# A nanobody against a Pediococcus DUF1700 protein

A phenylalanine, flanked by tyrosines and acidic side chains, marks a helical site on this target, a DUF1700 domain-containing protein from Pediococcus acidilactici. All structures and binding effects here are predicted by computation, not measured.

Target: MHEYIDELKSHLTELTAEEQLDVINFYTEYLADAGIETYAAAVDKLGTPVQLARKVLADYSIKASQTMDDTCAQT

Starting nanobody: QVQLQESGGGLVQAGGSLRLSCAASGSRIFVKSRGWYRQAPGKQRELLASISSDGSTNYADSVKDRFTISRDNAKNTVYLQINSLKPEDTAVYYCNSIRSGTPGAELTYWGQGTQVTVSS

The two are predicted to dock like this:
């Protein structure tokens, strides 16, 4: 299980360290809640670490866009 | 990773109003919705109101004319205004946060609840 999460983290280097931690903590918690204990079962549920990372980065960009207030774009 | 804290409950006379607050701390990623529920003794927990990440709201038919959900993104806080209270509204009120990550991974976080008691 740690192997899956460690591999996932290695593909999230485009995110800040805090963002990476948020993502890996979410999926660690999800896998534990779902009772998924093996690398193979995690791949079956979520895809390979590379596949999941690609989807997360795409989704993360969309979510950041949705939460941005027009008046808060300051830089 | 996520902590929710309700406040604003208490004892109120029938016909009165309360404003409940739900402050969230920790990670803000993947939020799908924030919601308010209640549970009276011996009953199932029921959804009262929810607010989606895009700001759209949904209400249970039983309360839609008396309850209003709102949010303050700067404070990461969601509110429930509860008006025209009846003794039947007596319950523990809970807030939640639903997080959804691809591919359909979902986690739900709950607060500890705040008691609302409506006396006649």
């Amino acid at each position: 299980m740690h192997e899956y999460i460690d591999e996932l983290k290695s593909h999230l280097t485009e995110l800040t360290a805090e963002e990476q931690l948020d993502v890996i903590n979410f999926y660690t918690e999800y896998l534990a809640d779902a009772g998924i204990e093996t690398y193979a079962a995690a791949v079956d549920k979520l895809g390979t670490p590379v596949q999941l990372a690609r989807k997360v980065l795409a989704d993360y960009s969309i979510k950041a866009s949705q939460t941005m207030d027009d008046t808060c774009a300051q830089t | 990773q996520v902590q929710l804290q309700e406040s604003g409950g208490g004892l109120v006379q029938a016909g009165g109003s309360l404003r409940l607050s739900c402050a969230a701390s920790g990670s803000r990623i993947f939020v799908k919705s924030r919601g308010w529920y209640r549970q009276a003794p011996g009953k199932q927990r029921e959804l009262l109101a929810s607010i989606s990440s895009d700001g759209s709201t949904n209400y249970a038919d039983s309360v839609k004319d008396r309850f209003t959900i709102s949010r303050d993104n700067a404070k990461n806080t969601v509110y429930l205004q509860i008006n025209s209270l009846k003794p039947e509204d007596t319950a523990v009120y809970y807030c939640n946060s639903i997080r959804s990550g691809t591919p359909g991974a979902e986690l739900t976080y709950w607060g500890q609840g705040t008691q609302v008691t409506v006396s006649s």

Numbering is sequential along each chain, with no antibody scheme applied. Every substitution is in the nanobody, and each trial is compared with the baseline, the best design so far.

## S27E + E106Q + Y109I

Q: How does S27E + E106Q + Y109I fare?

A: Predicted binding is greatly reduced, with no reliable pose. In the baseline, CDR1's Ser27 rests against target Asp22, while in CDR3 Glu106 grazes target Tyr30 and Tyr109 hydrogen-bonds to target Glu29. Glutamate may repel Asp22, and isoleucine cannot make that bond, but the effects are not separable.

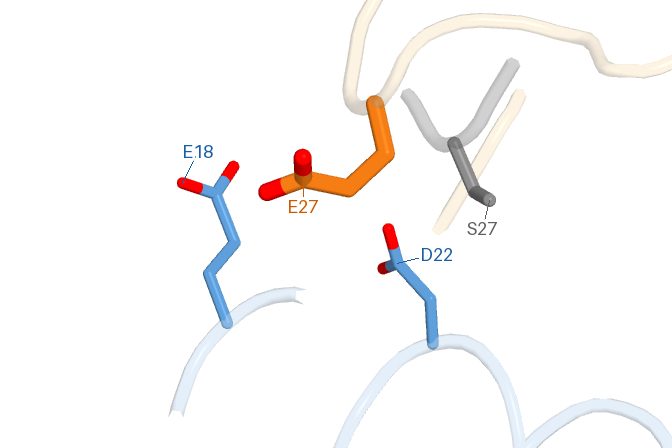
S27E overlaid on the baseline pose near target Glu18 and Asp22, with the old side chain gray, the new orange and target residues blue. Only one of the repeated predictions is pictured each time, with dashes for its possible hydrogen bonds; some don't hold up in repeat predictions, and the text doesn't count them.

## V31W + E106W + Y109R

Q: What comes of V31W + E106W + Y109R?

A: It scores far below the baseline and cannot be placed confidently. Val31 in CDR1 and Glu106 only brush target Lys63 and Tyr30. Arginine could in principle pair with target Glu29, but it replaces an aromatic ring, and two tryptophans add considerable bulk.

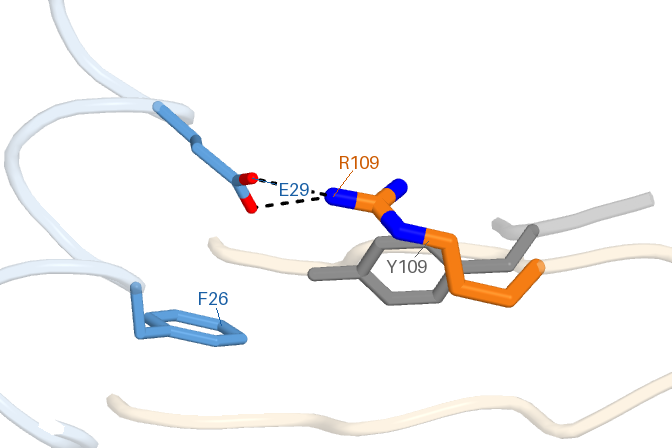
Y109R with target Phe26 and Glu29.

## R99M + S100W + E106Y

Q: What does R99M + S100W + E106Y do in CDR3?

A: It is predicted to be severely damaging, and the pose is uncertain. Arg99 lies against target Phe26, which Ser100 just reaches. Losing a positive charge near an acidic helix could matter, as could crowding from two new aromatics.

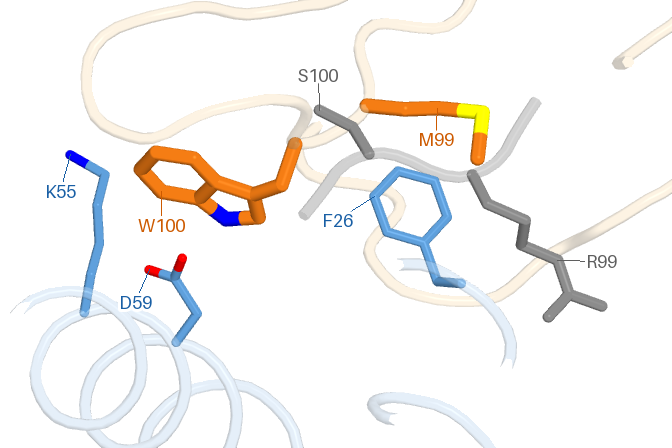
S100W + R99M with target Phe26, Lys55 and Asp59.

## S100N

Q: What about S100N alone?

A: Predicted binding is improved, and Asn100 joins the baseline. Like serine, it makes only glancing contact with target Phe26, so the contacts do not explain the gain.

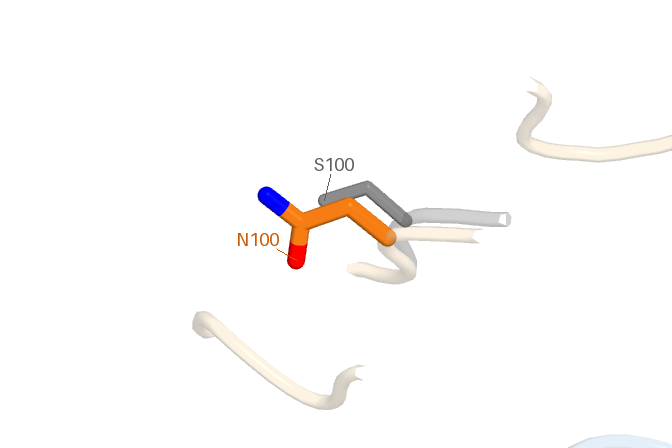
S100N, with no target residue close enough to draw.

## T102Y + P103W + L107Y

Q: How does CDR3 respond to T102Y + P103W + L107Y?

A: The variant is far less likely to bind, by the model, and has no dependable pose. Thr102 meets target Lys55 and Val56, and its backbone hydrogen-bonds to target Tyr27. Pro103 touches target Leu46, and Leu107 lies across target Phe26, Glu29, Tyr30 and Asp33. These occupied spaces may lack room for large rings.

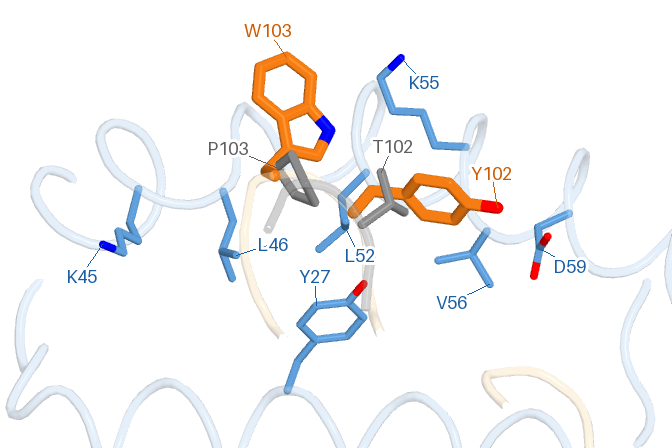
T102Y + P103W with target Tyr27, Leu46, Lys55 and Val56.

## Y109W

Q: What is the effect of Y109W?

A: This single substitution is predicted to be very damaging, leaving the pose unresolved. Tryptophan removes the hydroxyl available to target Glu29 and brings a larger, differently shaped ring system, which may fit poorly.

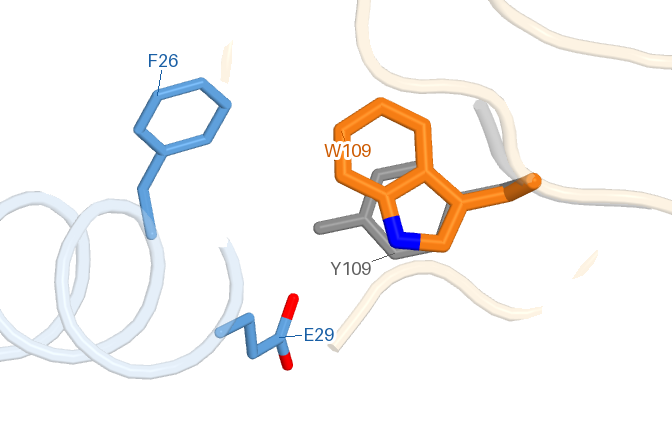
Y109W overlaid on the baseline pose, with target Phe26 and Glu29.

## Y109F

Q: And Y109F?

A: Predicted binding is essentially unchanged, and the baseline keeps tyrosine. Phenylalanine loses the hydrogen bond but still rests against target Glu29. The bond therefore seems dispensable, which points to size or shape as tryptophan's problem.

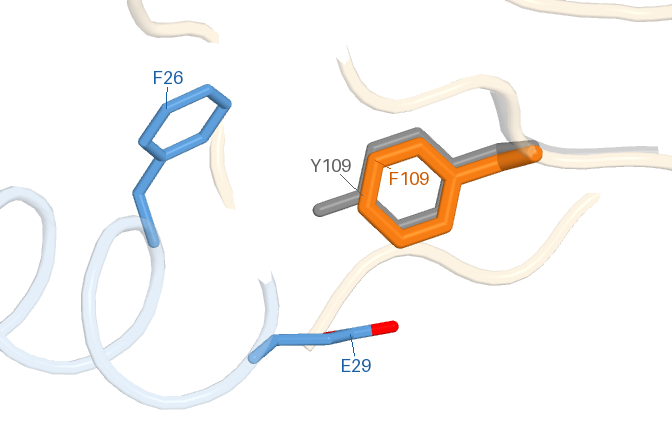
Y109F with target Phe26 and Glu29.

## T102I

Q: Where does T102I land?

A: It scores below the baseline. Isoleucine keeps the backbone bond to target Tyr27 and the contacts with target Lys55 and Val56, but the nanobody's Ala105 loses touch with Tyr27. The larger side chain may nudge the loop out of place.

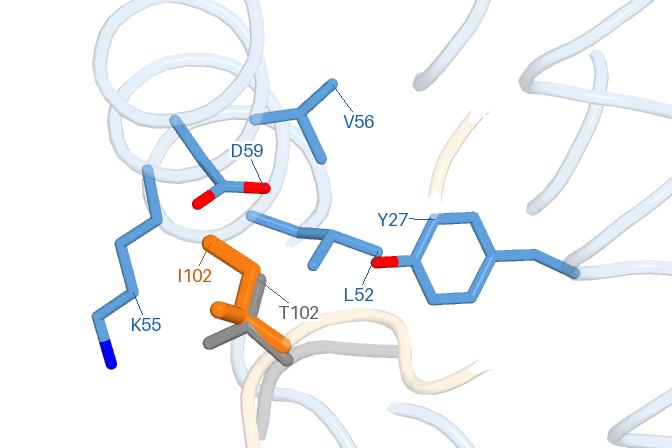
T102I with target Tyr27, Lys55 and Val56.

## A105P + L107I + Y109K

Q: What follows from A105P + L107I + Y109K?

A: Predicted binding drops sharply, and no convincing pose emerges. Ala105 sits against target Tyr27 and Tyr30, with Leu107 also on Tyr30. Proline and branched isoleucine could distort this stretch of CDR3, while lysine removes the ring beside target Glu29.

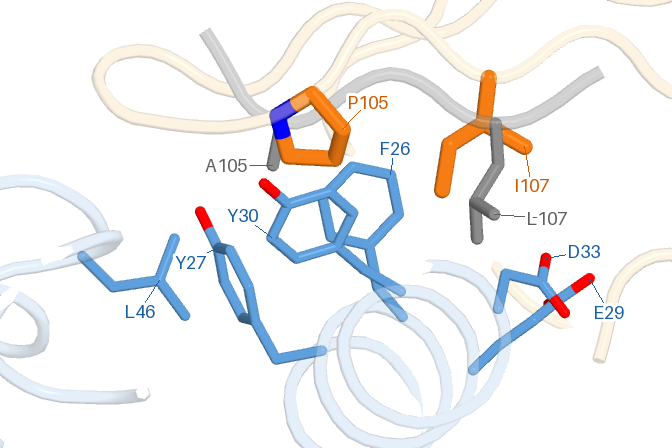
L107I + A105P with target Phe26, Tyr27, Glu29 and Tyr30.

## G55S + G101R + T102A

Q: How does G55S + G101R + T102A compare?

A: It is predicted to be advantageous, and all three substitutions are carried forward. Gly101 only grazes target Phe26 and Tyr27, whereas Arg101 lies along target Val23, Phe26, Tyr27 and Tyr60, forms a salt bridge with Asp22 and hydrogen-bonds to Tyr60. A long side chain with a charged tip suits this aromatic patch with its acidic edge. Ala102 keeps the backbone bond and the Lys55 contact but leaves target Val56. CDR2 position 55 has no steady contact either way.

The pose shifts, and the nanobody's Ser27 and Arg99 gain a hydrogen bond and a salt bridge, respectively, to Asp22. Its Ile29 leaves Val23, and its Phe30 trades Phe26 and Tyr27 for target Asp59. Arg101 is the likeliest contributor, though it is not added alone.

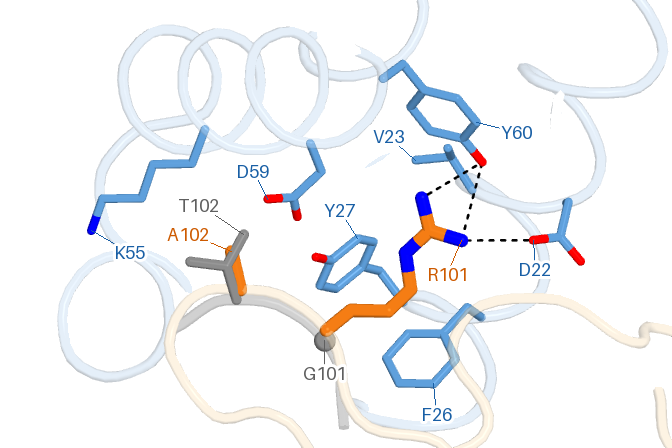
G101R + T102A with target Asp22, Phe26, Tyr27, Lys55 and Tyr60.

## F30Y + R99P + Y109E

Q: What happens with F30Y + R99P + Y109E?

A: The model finds binding much less likely and settles on no pose. Phe30 in CDR1, which contacts target Asp59 and Tyr60, gains only a hydroxyl. More suspect are proline, which cannot keep Arg99's salt bridge to target Asp22, and glutamate, which brings like charge toward target Glu29.

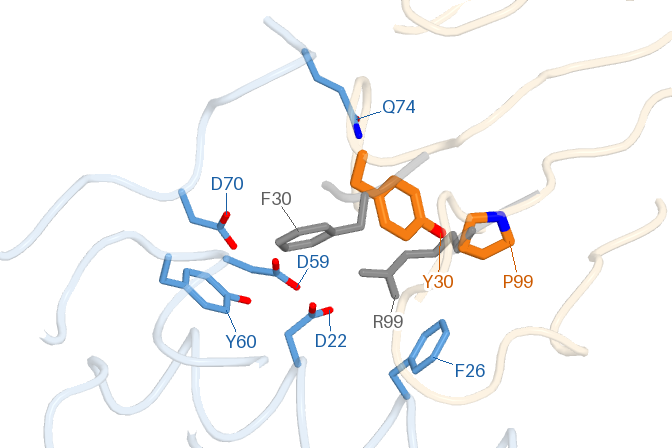
F30Y + R99P overlaid on the baseline pose, with target Asp22, Phe26, Asp59 and Tyr60.

## R28N + P103E + Y109F

Q: What does R28N + P103E + Y109F bring?

A: Predicted binding is improved, making this the new baseline. Where Pro103 touches only target Leu46, Glu103 also reaches target Leu52 and Lys55, forming a salt bridge with the lysine. That pairing plausibly helps, although no variant isolates it.

In CDR1, Asn28 gives up arginine's faint contact with target Thr75. Phe109 loses the hydrogen bond to target Glu29 and now only skims it. The nanobody's Ala105 gains contact with target Tyr27, while its Ile29 leaves target Asp22.

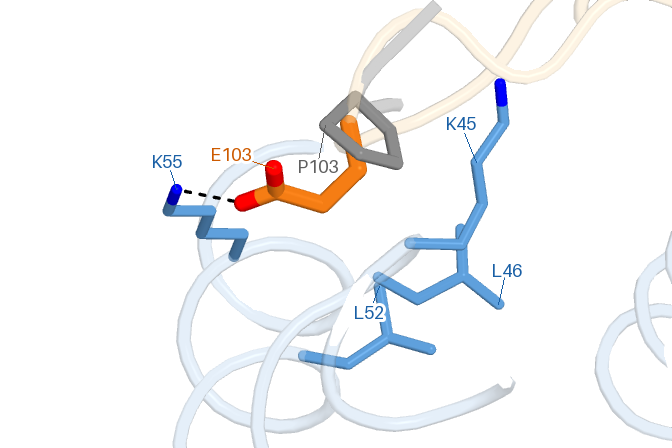
P103E with target Leu46, Leu52 and Lys55.

## S27G + N100F + F109Y

Q: How does S27G + N100F + F109Y turn out?

A: It scores well below the baseline. Glycine loses Ser27's hydrogen bond to target Asp22. Phe100 replaces a residue with no steady contact but only brushes target Phe26, and Tyr109 does not recover its bond to target Glu29. The pose shifts, and Arg99 leaves Phe26. The earlier similarity of tyrosine and phenylalanine at 109 makes the other two substitutions likelier causes.

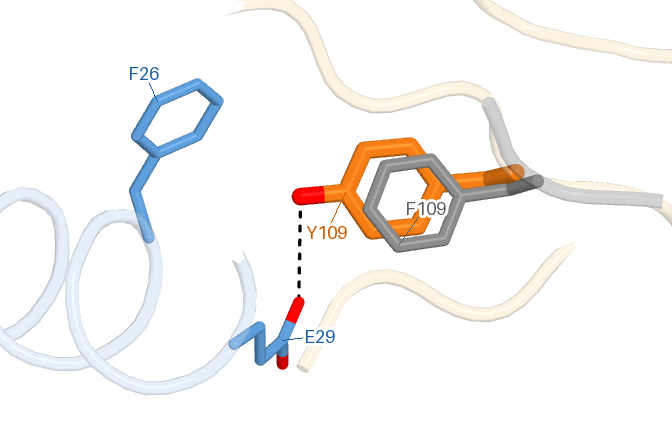
F109Y with target Phe26 and Glu29.

## N28I + R101S + F109L

Q: What is the result of N28I + R101S + F109L?

A: A large loss of binding is predicted, with no trustworthy pose. Asn28 and Phe109 make little or no contact, so suspicion falls on Ser101, which is too short to span the target's aromatic patch and cannot form a salt bridge with Asp22.

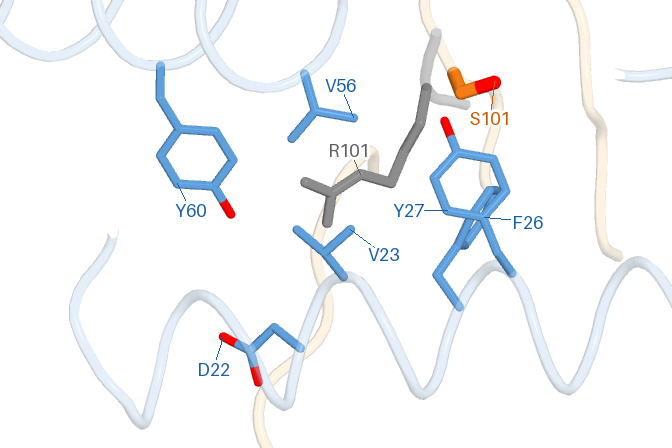
R101S with target Asp22, Phe26, Tyr27 and Tyr60.

## R101D

Q: What does R101D do by itself?

A: It is predicted to be severely damaging, and the nanobody has no clear placement. Aspartate lacks arginine's reach and offers target Asp22 a like charge. This shows that position 101 matters, without separating length from charge.

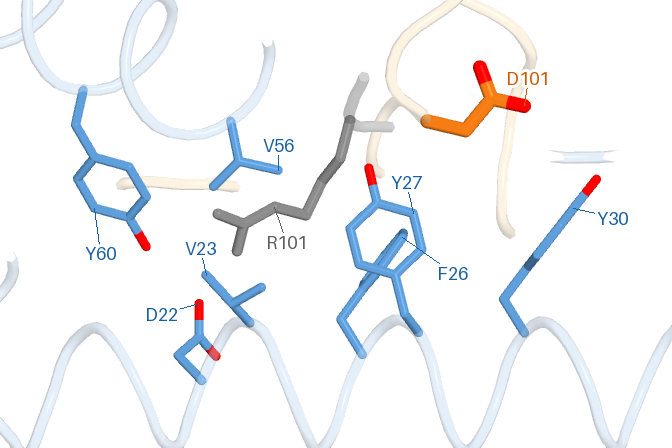
R101D overlaid on the baseline pose, with target Asp22, Phe26, Tyr27 and Tyr60.

## F30W + S53A + F109L

Q: Where does F30W + S53A + F109L stand?

A: Far below the baseline, by the model. Trp30 keeps phenylalanine's contacts with target Asp59, Tyr60 and Lys63, Leu109 still skims target Glu29, and CDR2 position 53 remains without steady contact. The pose shifts and Ser27 loses its bond to target Asp22, but the contacts only partly explain so large a drop.

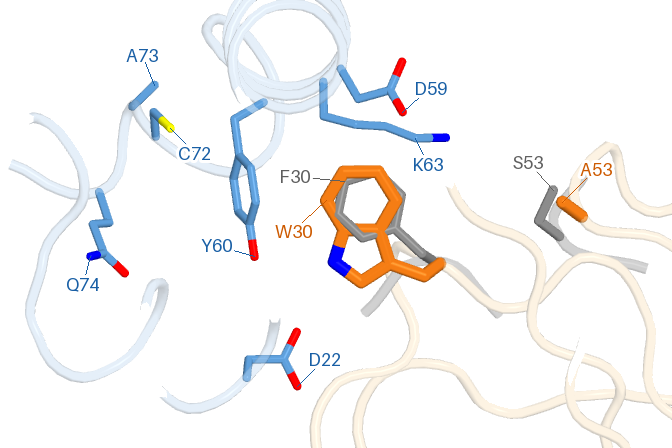
F30W + S53A with target Asp22, Asp59, Tyr60 and Lys63.

## F30S + V31A + S53T

Q: What does the model make of F30S + V31A + S53T?

A: Predicted binding is greatly reduced. Ser30 loses phenylalanine's contacts with target Asp59, Tyr60 and Lys63, and the pose moves. Positions 31 and 53 have no steady contact before or after, so the missing ring is the likeliest cause.

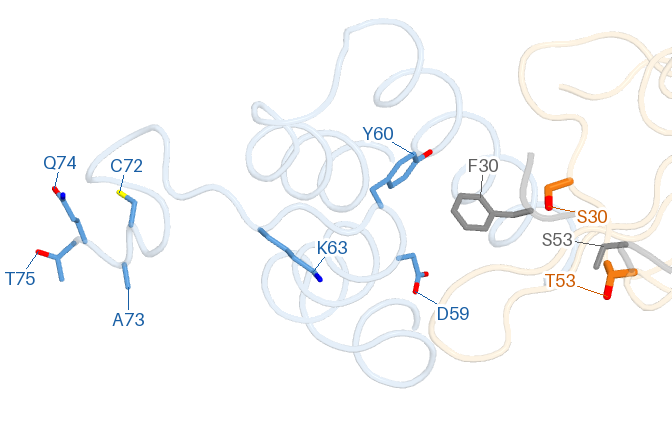
F30S + S53T with target Asp59, Tyr60 and Lys63.

## R28N + G55S + S100N + G101R + T102A + P103E + Y109F

The best design carries these substitutions. It scores far above the start, with a confidently predicted interface.

Final nanobody: QVQLQESGGGLVQAGGSLRLSCAASGSNIFVKSRGWYRQAPGKQRELLASISSDSSTNYADSVKDRFTISRDNAKNTVYLQINSLKPEDTAVYYCNSIRNRAEGAELTFWGQGTQVTVSS

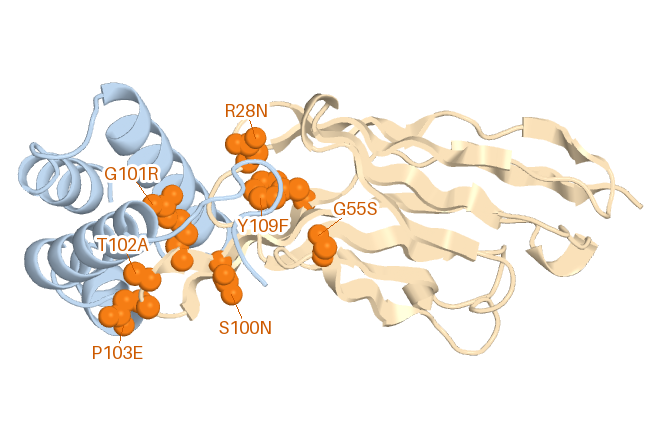
The final complex, with the target pale blue, the nanobody pale orange and the changed side chains as orange spheres.

## What this target wants

The predictions favor an interface carried by CDR3. Arg101 spans the target's aromatic patch and, with Arg99 and Ser27, engages target Asp22. A small residue at 102 suits the backbone bond to target Tyr27, and Glu103 complements target Lys55. Compact, nonpolar Ala105 and Leu107 cover target Phe26 and Tyr30. In CDR1, hydrophobic Ile29 and Phe30 meet target Tyr60, while framework Gln1 hydrogen-bonds to target Glu29. Position 100 prefers asparagine to serine for unclear reasons, and 109 accepts phenylalanine or tyrosine.

Single substitutions argue against aspartate at 101, isoleucine at 102 and tryptophan at 109. Combined ones suggest, less firmly, avoiding several bulky additions to CDR3, replacing Phe30 or removing the nanobody's partners for target Asp22.